# Reshaping a nanobody against a DUF3168 domain-containing protein

The target is a DUF3168 domain-containing protein from Pseudomonadota, possibly a single domain of it. The site lies mostly on β-strands, where leucines and other hydrophobic residues sit among many arginines and a few glutamates.

Target sequence: MSAERSFHAALLAGLRAGLGAQVNAIVQGPSATAAAPYVELGELLAGDWSTKDAAGRELRSLVLIRDGSDVPDRAQALGDAAEAALSSLGPALGDWRLVSLVLIRRRLVRERPGWLVLLEHRARLLAG

Starting nanobody, 121 residues: QVQLQESGGGLVQAGGSLRLSCAASRSLSSTSWLNWYRQPPGMQRELVATIIFIGLKMYADSVKGRFTISRDRARNTVYLQMNSLKPEDTGVYYCNAEIDRDDDSEIDEYWGQGTQVTVSS

Structure prediction before any mutation:
């Protein structure tokens, strides 16, 4: 299984385990029918990160959390839960080893109605 | 080092349109966050629009439906199409890029020098 598919599966499973009881849906890609609060998993951006000794991939992920409340408190709490869920991923992801998973940026964005929390992570994986 | 150069500002009557361009001195990574900010007279700089790597576009409430951010990666240029302009849109518009470093999680910010937009009633 590719690094992208292995990481995507782990990310989705982690989000479901950490947030599944708190949100109406965890969706892959944009959804016209999901009701807030929900989590959207953006498409992964992938690049080569091979070392001299091993095949490697660098992945950029975006997790979007939408909540419909007029205050940001629940969106922020779900953002915290998502960060916690991701911090416990790996290190073994099938045929791949998660070498690092780093939060690059987190943003709170006012949407009318409601709020969006964006989480951007960089993952680095090596085969083996 | 990245240099950003805005153009396309000017004087326009209310209801008019302008297209701002921001040229980067070299190719920016696909993971860069690209922003337009504006500074109204006597006020603090405020975020207007953002575009990020999956094609996600975000807008300030005051400009939704009127402004469109876009990116031409081949020309290393970011655009802001501004339609249905209002006097409240008057200000200096700044291009901004947020670029993460390869070896750590730090974000470098780059700013253009700004372009003046004046909307007369």
């Amino acid at each position: 299984m590719s690094a992208e598919r292995s990481f995507h599966a782990a990310l989705l499973a982690g989000l479901r385990a950490g947030l599944g009881a708190q949100v109406n849906a965890i969706v892959q890609g944009p959804s016209a029918t999901a009701a807030a609060p929900y989590v959207e998993l953006g498409e992964l951006l992938a690049g080569d990160w091979s070392t001299k000794d091993a095949a490697g991939r660098e992945l950029r992920s975006l997790v979007l959390i939408r909540d419909g409340s007029d205050v940001p408190d629940r969106a922020q709490a779900l953002g915290d839960a998502a960060e916690a869920a991701l911090s416990s991923l790996g290190p073994a992801l099938g045929d791949w080893r998660l070498v690092s998973l780093v939060l690059i940026r987190r943003r709170l964005v006012r949407e009318r109605p409601g709020w969006l929390v964006l989480l951007e992570h960089r993952a680095r994986l090596l085969a083996g | 080092q990245v240099q950003l150069q805005e153009s396309g500002g000017g004087l326009v009557q209310a209801g008019g349109s302008l297209r701002l361009s921001c040229a980067a001195s070299r190719s920016l990574s696909s993971t860069s966050w690209l922003n337009w900010y504006r500074q109204p007279p006597g006020m603090q700089r405020e975020l207007v629009a953002t575009i990020i790597f999956i094609g996600l576009k975000m807008y300030a409430d005051s400009v939704k439906g009127r402004f469109t951010i876009s990116r031409d990666r081949a020309r290393n240029t970011v655009y802001l199409q501004m339609n249905s302009l209002k006097p409240e849109d008057t200000g200096v518009y700044y291009c901004n890029a947020e670029i993460d470093r390869d070896d750590d999680s730090e974000i470098d910010e780059y700013w253009g020098q700004g372009t003046q937009v004046t909307v007369s009633s």

Residues are numbered sequentially along each chain, not by an antibody scheme. Every structure here, and every gain, loss or tie in binding, is computed rather than measured. Each variant is built on and compared with the working design, the best so far.

## Isoleucine 52 to threonine

The isoleucine 52 to threonine variant is predicted to bind the target better. In CDR2, Ile52 rests against target Leu62, which the smaller Thr52 only grazes. Binder Phe53 now reaches that leucine and binder Leu56 meets target Leu118, while binder Glu98 trades a backbone hydrogen bond with target Arg105 for a salt bridge. Less bulk may let the neighbors settle closer. This becomes the working design.

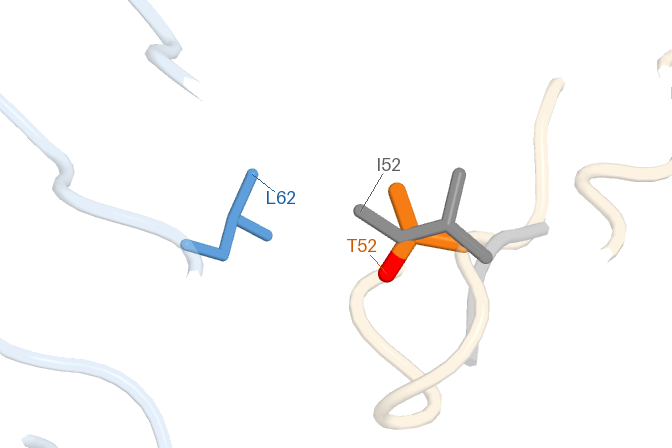
Isoleucine 52 to threonine beside target Leu62, with the old side chain gray, the new one orange and the target blue. Throughout, dashed lines are the polar contacts of just the one model drawn; the discussion ignores those that don't recur across predictions.

## Methionine 58 to isoleucine

Swapped into the working design, methionine 58 to isoleucine leaves predicted binding about the same. Met58 in CDR2 lies against target Val109 and Leu118, whereas the shorter, branched Ile58 keeps only the valine. Its reach to the leucine seems dispensable. Met58 stays.

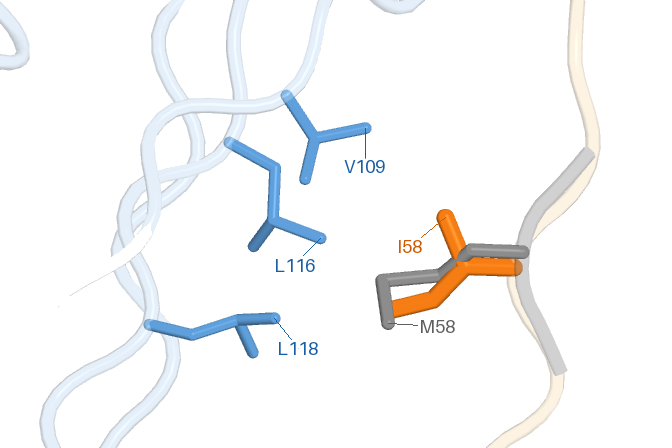
Methionine 58 to isoleucine, with target Val109, Leu116 and Leu118.

## Phenylalanine 53 to lysine

The predicted effect of phenylalanine 53 to lysine is much weaker binding. The CDR2 ring sits among target Leu45, Arg60, Leu62 and Glu120, and with lysine the nanobody cannot be placed reliably. A flexible, positive side chain is plausibly a poor match for leucines next to an arginine, even with a glutamate nearby. Phe53 stays.

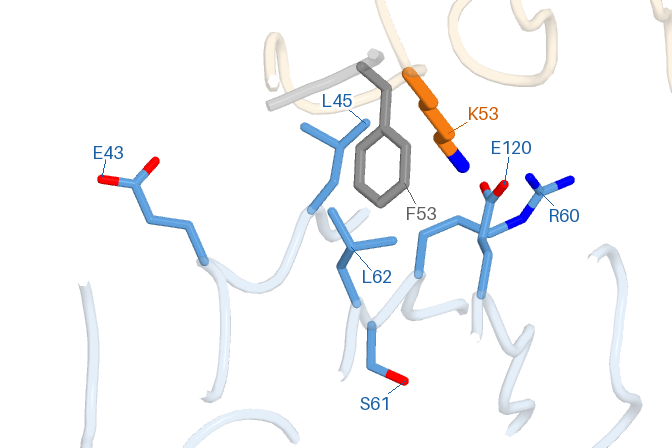
Phenylalanine 53 to lysine, with target Leu45, Arg60, Leu62 and Glu120.

## Phenylalanine 53 to isoleucine, aspartate 102 to arginine

Computed for phenylalanine 53 to isoleucine with aspartate 102 to arginine: far weaker binding. Ile53 still meets target Leu45, Arg60 and Glu120 but loses Leu62. In CDR3, Arg102 keeps the backbone hydrogen bond to target Arg124 while bringing positive charge toward it. Poorer packing, repulsion or both could be responsible, and neither change is kept.

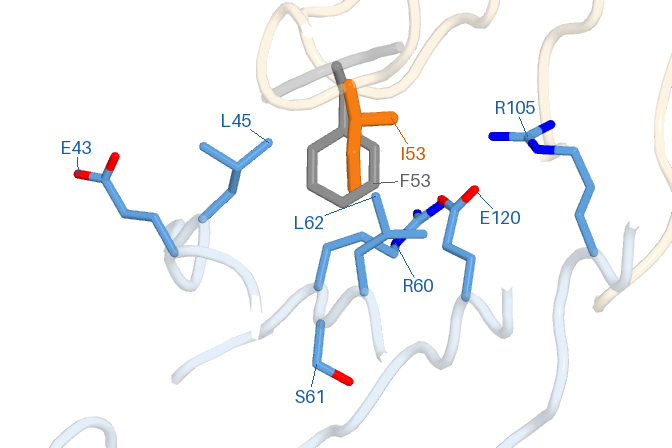
Phenylalanine 53 to isoleucine, with target Leu45, Arg60, Leu62 and Glu120.

## Serine 30 to glutamate

Serine 30 to glutamate is predicted to be neutral for binding. Ser30 in CDR1 only brushes target Leu45, and the longer glutamate lies against it. A charged side chain probably gains little from touching a leucine. The working design keeps serine.

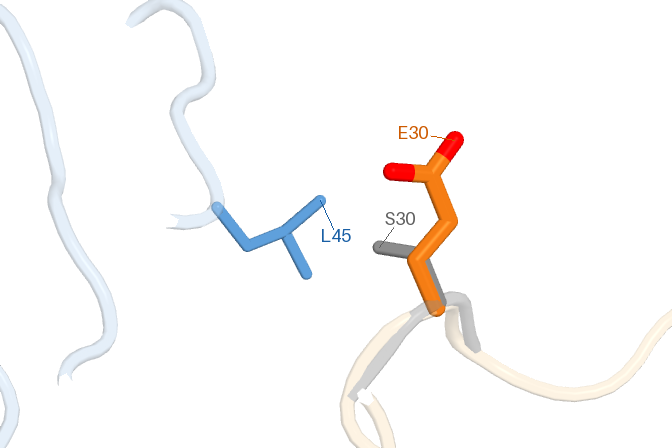
Serine 30 to glutamate beside target Leu45.

## Phenylalanine 53 to threonine, methionine 58 to isoleucine

The variant with phenylalanine 53 to threonine and methionine 58 to isoleucine is predicted to bind worse. Thr53 keeps target Leu45 and Arg60 and hydrogen-bonds to Glu120, but loses Leu62. Binder positions 56 and 58 both leave target Leu118, and binder Asp61 loses its salt bridge to target Arg112. Since Ile58 alone is about neutral, the missing ring is the likelier cause. Both changes are dropped.

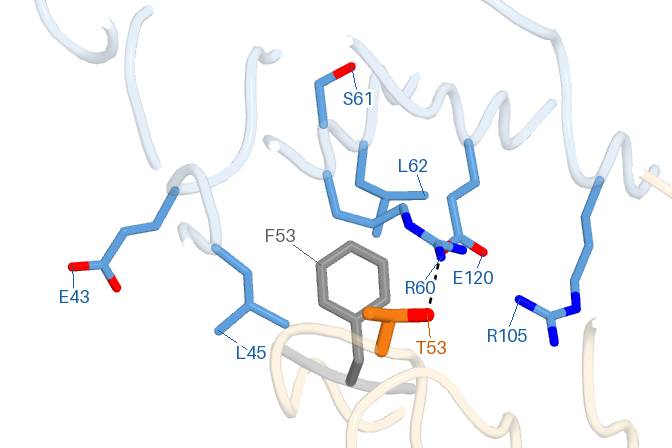
Phenylalanine 53 to threonine, with target Leu45, Arg60, Leu62 and Glu120.

## Glutamate 109 to glutamine

Placed in the working design, glutamate 109 to glutamine does not appreciably alter modelled binding. Neither residue at this CDR3 position makes lasting contact with the target, which may be why the charge matters so little. Binder Glu109 stays.

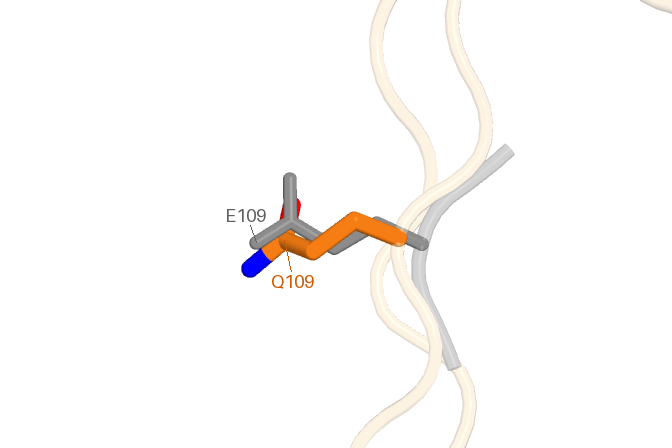
Glutamate 109 to glutamine, with no target residue close enough to draw.

## Aspartate 102 to proline, aspartate 104 to serine

For aspartate 102 to proline with aspartate 104 to serine, the expected effect is stronger binding. Beforehand, Asp102 has a backbone hydrogen bond to target Arg124 and Asp104 has no stable partner. Pro102 makes backbone hydrogen bonds to target Arg122 and Arg124, and Ser104 also bonds through the backbone to Arg122.

More of CDR3 joins in. Target Arg122 gains a salt bridge from binder Asp100 and a backbone hydrogen bond with binder Arg101, and binder Asp103 pairs with target Arg124. Proline restricts the backbone and may hold the loop in a suitable shape, while fewer crowded acids may ease repulsion within it. The contributions cannot be separated, and both changes enter the working design.

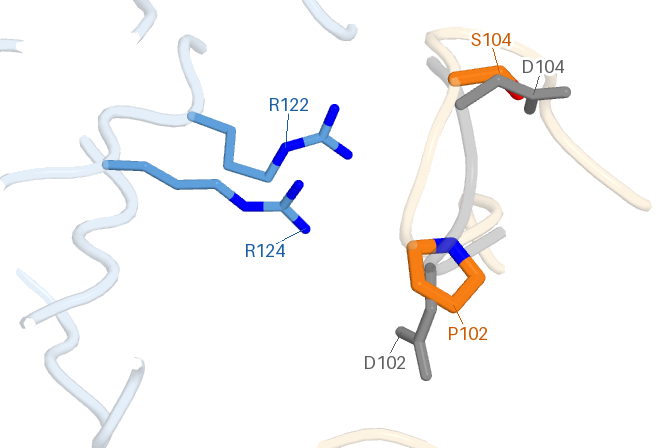
Aspartate 102 to proline and aspartate 104 to serine, with target Arg122 and Arg124.

## Tryptophan 33 to glutamine, phenylalanine 53 to glutamate, aspartate 100 to tryptophan

For tryptophan 33 to glutamine, phenylalanine 53 to glutamate and aspartate 100 to tryptophan, the computed result is much weaker binding. In the working design, Trp33 of CDR1 lies against target Arg105, Arg107 and Leu118 and hydrogen-bonds to Glu120. Binder Asp100 forms salt bridges with target Arg60 and Arg122. Replacing both, along with the Phe53 ring over the target's leucines, leaves no trustworthy model of the complex. No single change can be blamed, and none is kept.

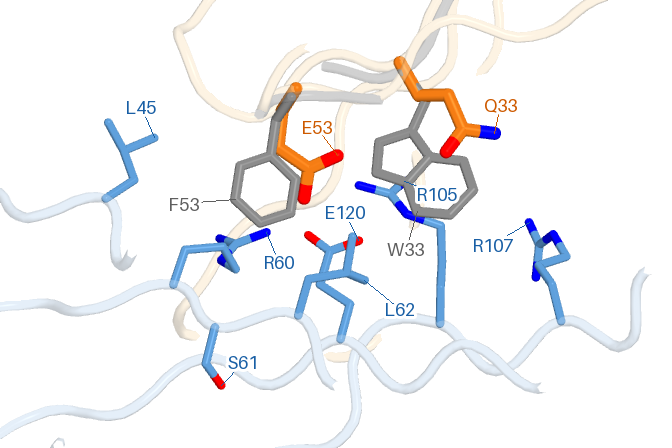
Tryptophan 33 to glutamine and phenylalanine 53 to glutamate, laid onto the earlier design's pose, with target Leu45, Leu62, Arg105, Arg107 and Glu120.

## Phenylalanine 53 to tryptophan, proline 102 to isoleucine, serine 105 to arginine

Together, phenylalanine 53 to tryptophan, proline 102 to isoleucine and serine 105 to arginine are strongly unfavorable for predicted binding. Trp53 retains the ring's contacts, adding target Ser61 and a hydrogen bond to Glu120. Binder Ile102 keeps the backbone hydrogen bonds. Binder Arg105 rests on target Val102, which serine only skims, while binder Ile107 loses target Arg105.

These contacts hardly explain so large a drop. An oversized ring, a looser loop or extra positive charge might contribute. The variant is set aside.

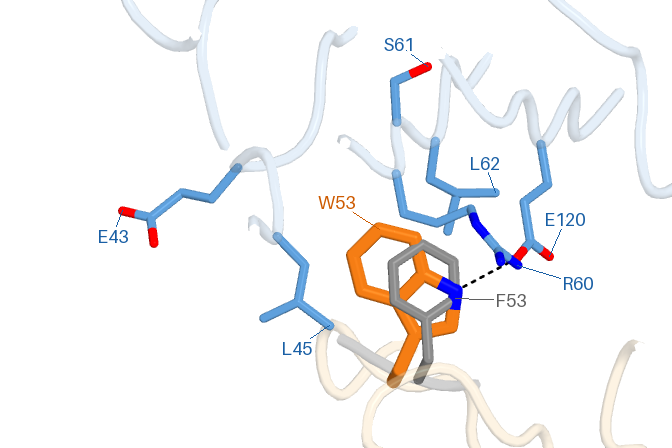
Phenylalanine 53 to tryptophan, with target Leu45, Arg60, Ser61, Leu62 and Glu120.

## Lysine 57 to threonine

The lysine 57 to threonine variant is expected to bind about equally well. Although its CDR2 neighbors touch the target, position 57 has no persistent contact with either side chain. Lys57 stays.

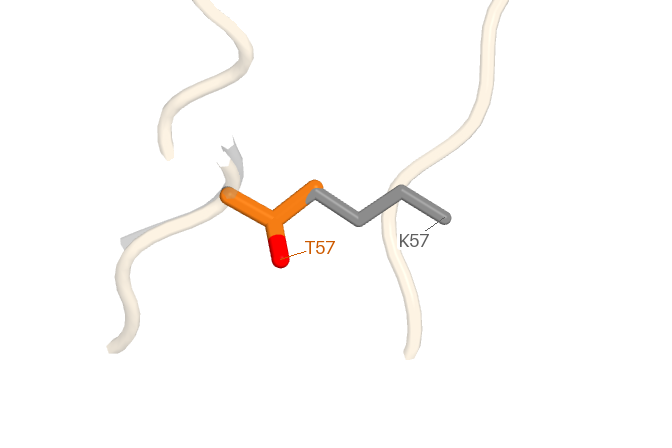
Lysine 57 to threonine, with no target residue near enough to show.

## Threonine 31 to histidine

Introduced into the working design, threonine 31 to histidine leaves computed binding essentially unchanged. Both CDR1 residues lean on target Arg60, but His31 lacks the backbone hydrogen bond to target Arg105. New contacts, of binder Ser30 with target Leu45 and binder Thr52 with target Leu62, may offset that loss. Thr31 stays.

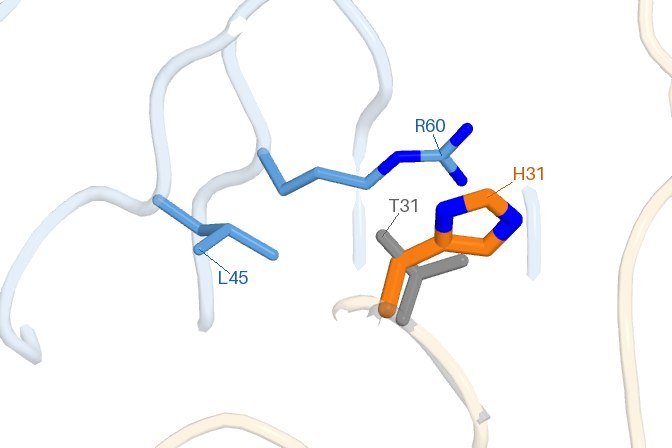
Threonine 31 to histidine, with target Leu45 and Arg60.

## Glutamate 98 to leucine

The expected effect of glutamate 98 to leucine is far weaker binding. Glu98 in CDR3 forms salt bridges with target Arg105 and Arg107, and the leucine variant finds no dependable binding position. Leucine cannot balance those charges, so this isolated change suggests that the acid anchors the interface. Glu98 stays.

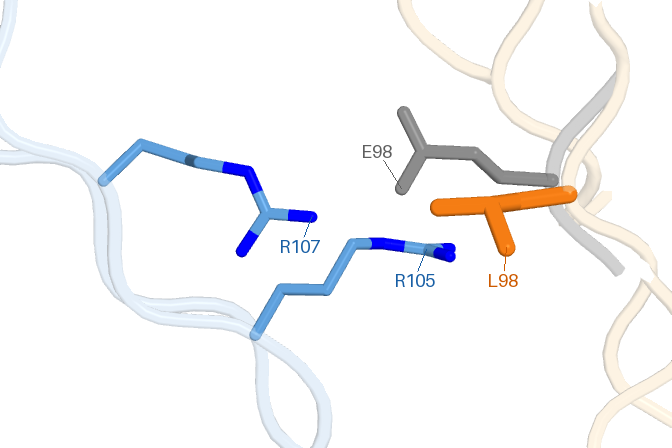
Glutamate 98 to leucine, laid onto the earlier design's pose, with target Arg105 and Arg107.

## Isoleucine 54 to leucine, aspartate 103 to glycine, isoleucine 107 to lysine

Isoleucine 54 to leucine, aspartate 103 to glycine and isoleucine 107 to lysine together are computed to give much weaker binding. Before the changes, Ile54 touches target Leu62, Asp103 pairs with target Arg124, and Ile107 lies along target Arg105. The new complex is too uncertain to read. Glycine removes a charge partner and lysine could put like charges together, but neither explanation is tested alone. All are discarded.

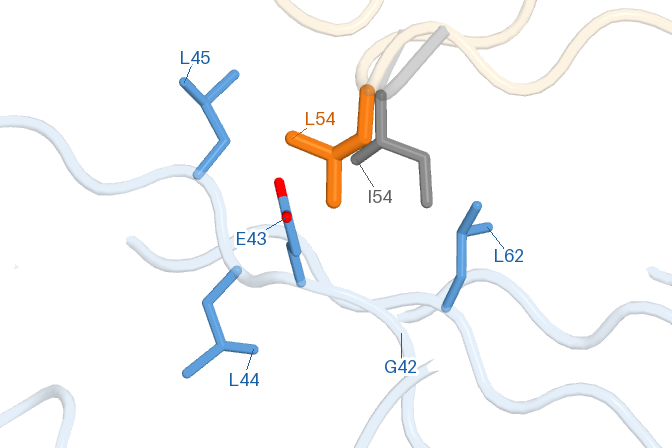
Isoleucine 54 to leucine, with target Gly42, Glu43, Leu44, Leu45 and Leu62.

## Isoleucine 54 to threonine, leucine 56 to glutamate, aspartate 103 to histidine

Combining isoleucine 54 to threonine, leucine 56 to glutamate and aspartate 103 to histidine is unfavorable for modelled binding. Thr54 still touches target Leu62. Glu56 keeps target Leu64, loses Leu118 and gains a salt bridge to Arg66. Binder Thr52 and Met58 pick up target Leu62 and Leu116, respectively.

In CDR3, His103 loses the salt bridge to target Arg124 and only grazes Arg122, which also loses its backbone hydrogen bond with binder Pro102. Those losses and a more polar CDR2 may outweigh the gains. The working design stands.

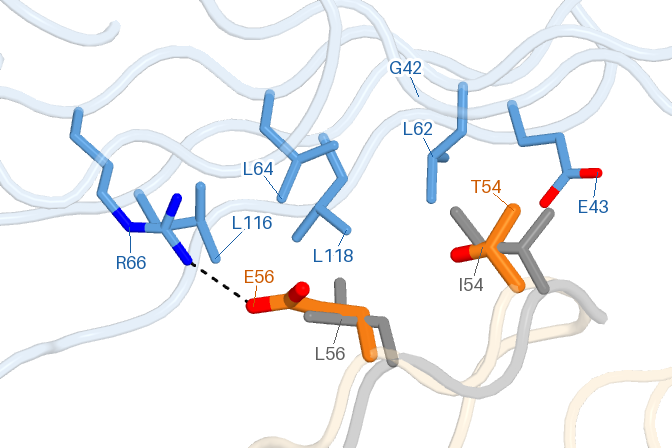
Leucine 56 to glutamate and isoleucine 54 to threonine, with target Leu62, Leu64, Arg66 and Leu118.

## Aspartate 100 to glutamate, isoleucine 107 to valine

The variant with aspartate 100 to glutamate and isoleucine 107 to valine is expected to bind worse. Glu100 preserves the salt bridges to target Arg60 and Arg122, but the shorter Val107 scarcely reaches target Arg105. Binder Glu98 gains a backbone hydrogen bond to that arginine. However, binder Arg101 and Pro102 lose theirs to target Arg122, and binder Asp103 parts from target Arg124. Small differences in length seem enough to shift CDR3. Neither change is kept.

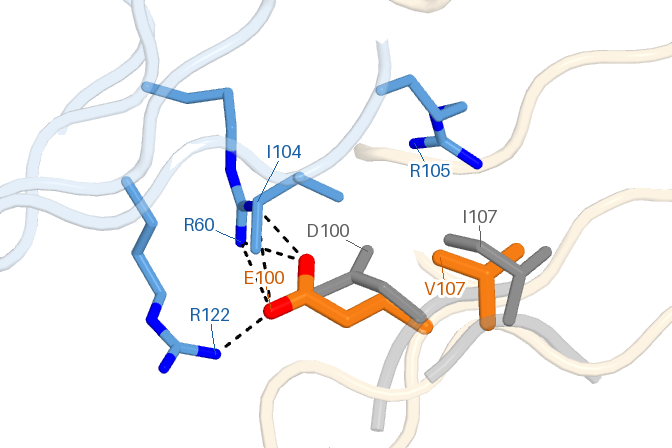
Aspartate 100 to glutamate and isoleucine 107 to valine, with target Arg60, Ile104, Arg105 and Arg122.

## Isoleucine 54 to leucine, isoleucine 99 to valine

Swapped into the working design, isoleucine 54 to leucine and isoleucine 99 to valine impair predicted binding. Position 54 touches target Leu62 either way, and position 99 in CDR3 has no consistent contact before or after. The contacts do not explain the result. Both isoleucines stay.

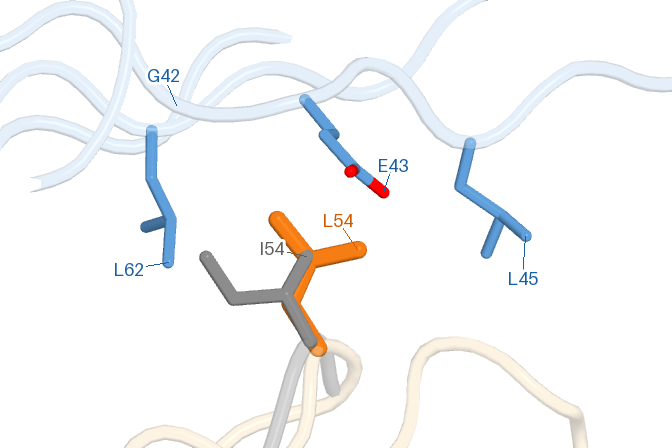
Isoleucine 54 to leucine, with target Gly42, Glu43, Leu45 and Leu62.

## Serine 32 to alanine, leucine 56 to valine, methionine 58 to isoleucine

With serine 32 to alanine, leucine 56 to valine and methionine 58 to isoleucine, the predicted effect is stronger binding. Position 32 in CDR1 has no lasting contact in either form. Val56 keeps target Leu64 and exchanges Leu118 for Leu62, while Ile58 keeps target Val109 and gives up Leu118. Binder Thr52 now settles on target Leu62, and binder Asp100 adds a salt bridge to target Arg105.

Compact, branched side chains may seat CDR2 better. Ile58 alone is neutral in an earlier background, which points to the other changes or to the combination. All three are carried forward.

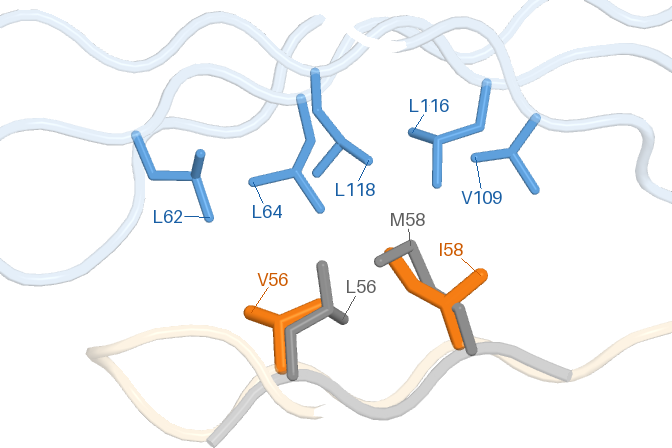
Leucine 56 to valine and methionine 58 to isoleucine, with target Leu62, Leu64, Val109 and Leu118.

## The resulting design

The best design overall carries Ala32, Thr52, Val56, Ile58, Pro102 and Ser104. It is predicted to bind far better than the start, with a confidently modelled interface.

Final sequence: QVQLQESGGGLVQAGGSLRLSCAASRSLSSTAWLNWYRQPPGMQRELVATITFIGVKIYADSVKGRFTISRDRARNTVYLQMNSLKPEDTGVYYCNAEIDRPDSSEIDEYWGQGTQVTVSS

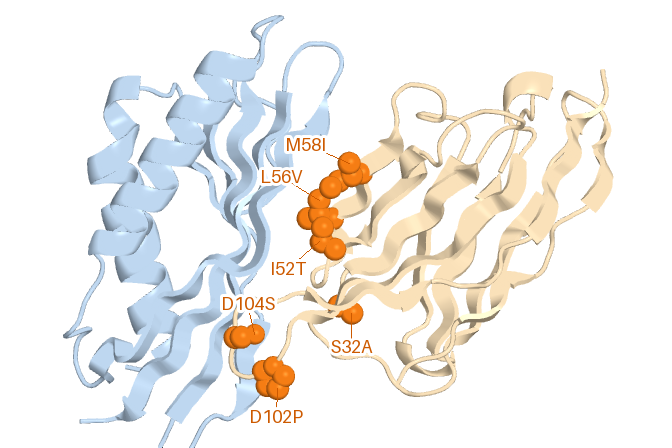
The whole final complex, with the target pale blue, the binder pale orange and side chains that differ from the start as orange spheres.

## What this target wants from a binder

Over the target's hydrophobic patch, the predictions favor phenylalanine at binder position 53. Every variant replacing it fares worse, although only lysine is tested alone. Around it they favor the compact, branched Thr52, Ile54, Val56 and Ile58, which cover target Leu62, Leu64 and Val109. Binder Trp33 spans target Leu118 and nearby arginines, though its contribution is never isolated.

Facing the arginines, the predictions favor well-placed acids, most clearly binder Glu98, along with Asp100 and Asp103. Placement appears to count for more than total charge, since Pro102 and Ser104 replace acids yet bring the CDR3 backbone onto target Arg122. Binder Ile107 supplies a hydrophobic surface alongside target Arg105.

The predictions argue against removing the position 53 ring or the position 98 acid. On the weaker evidence of combined changes, they also discourage adding positive charge to CDR3 or assuming that conservative swaps there are harmless. Single changes at binder positions 30, 31, 57 and 109 make little computed difference.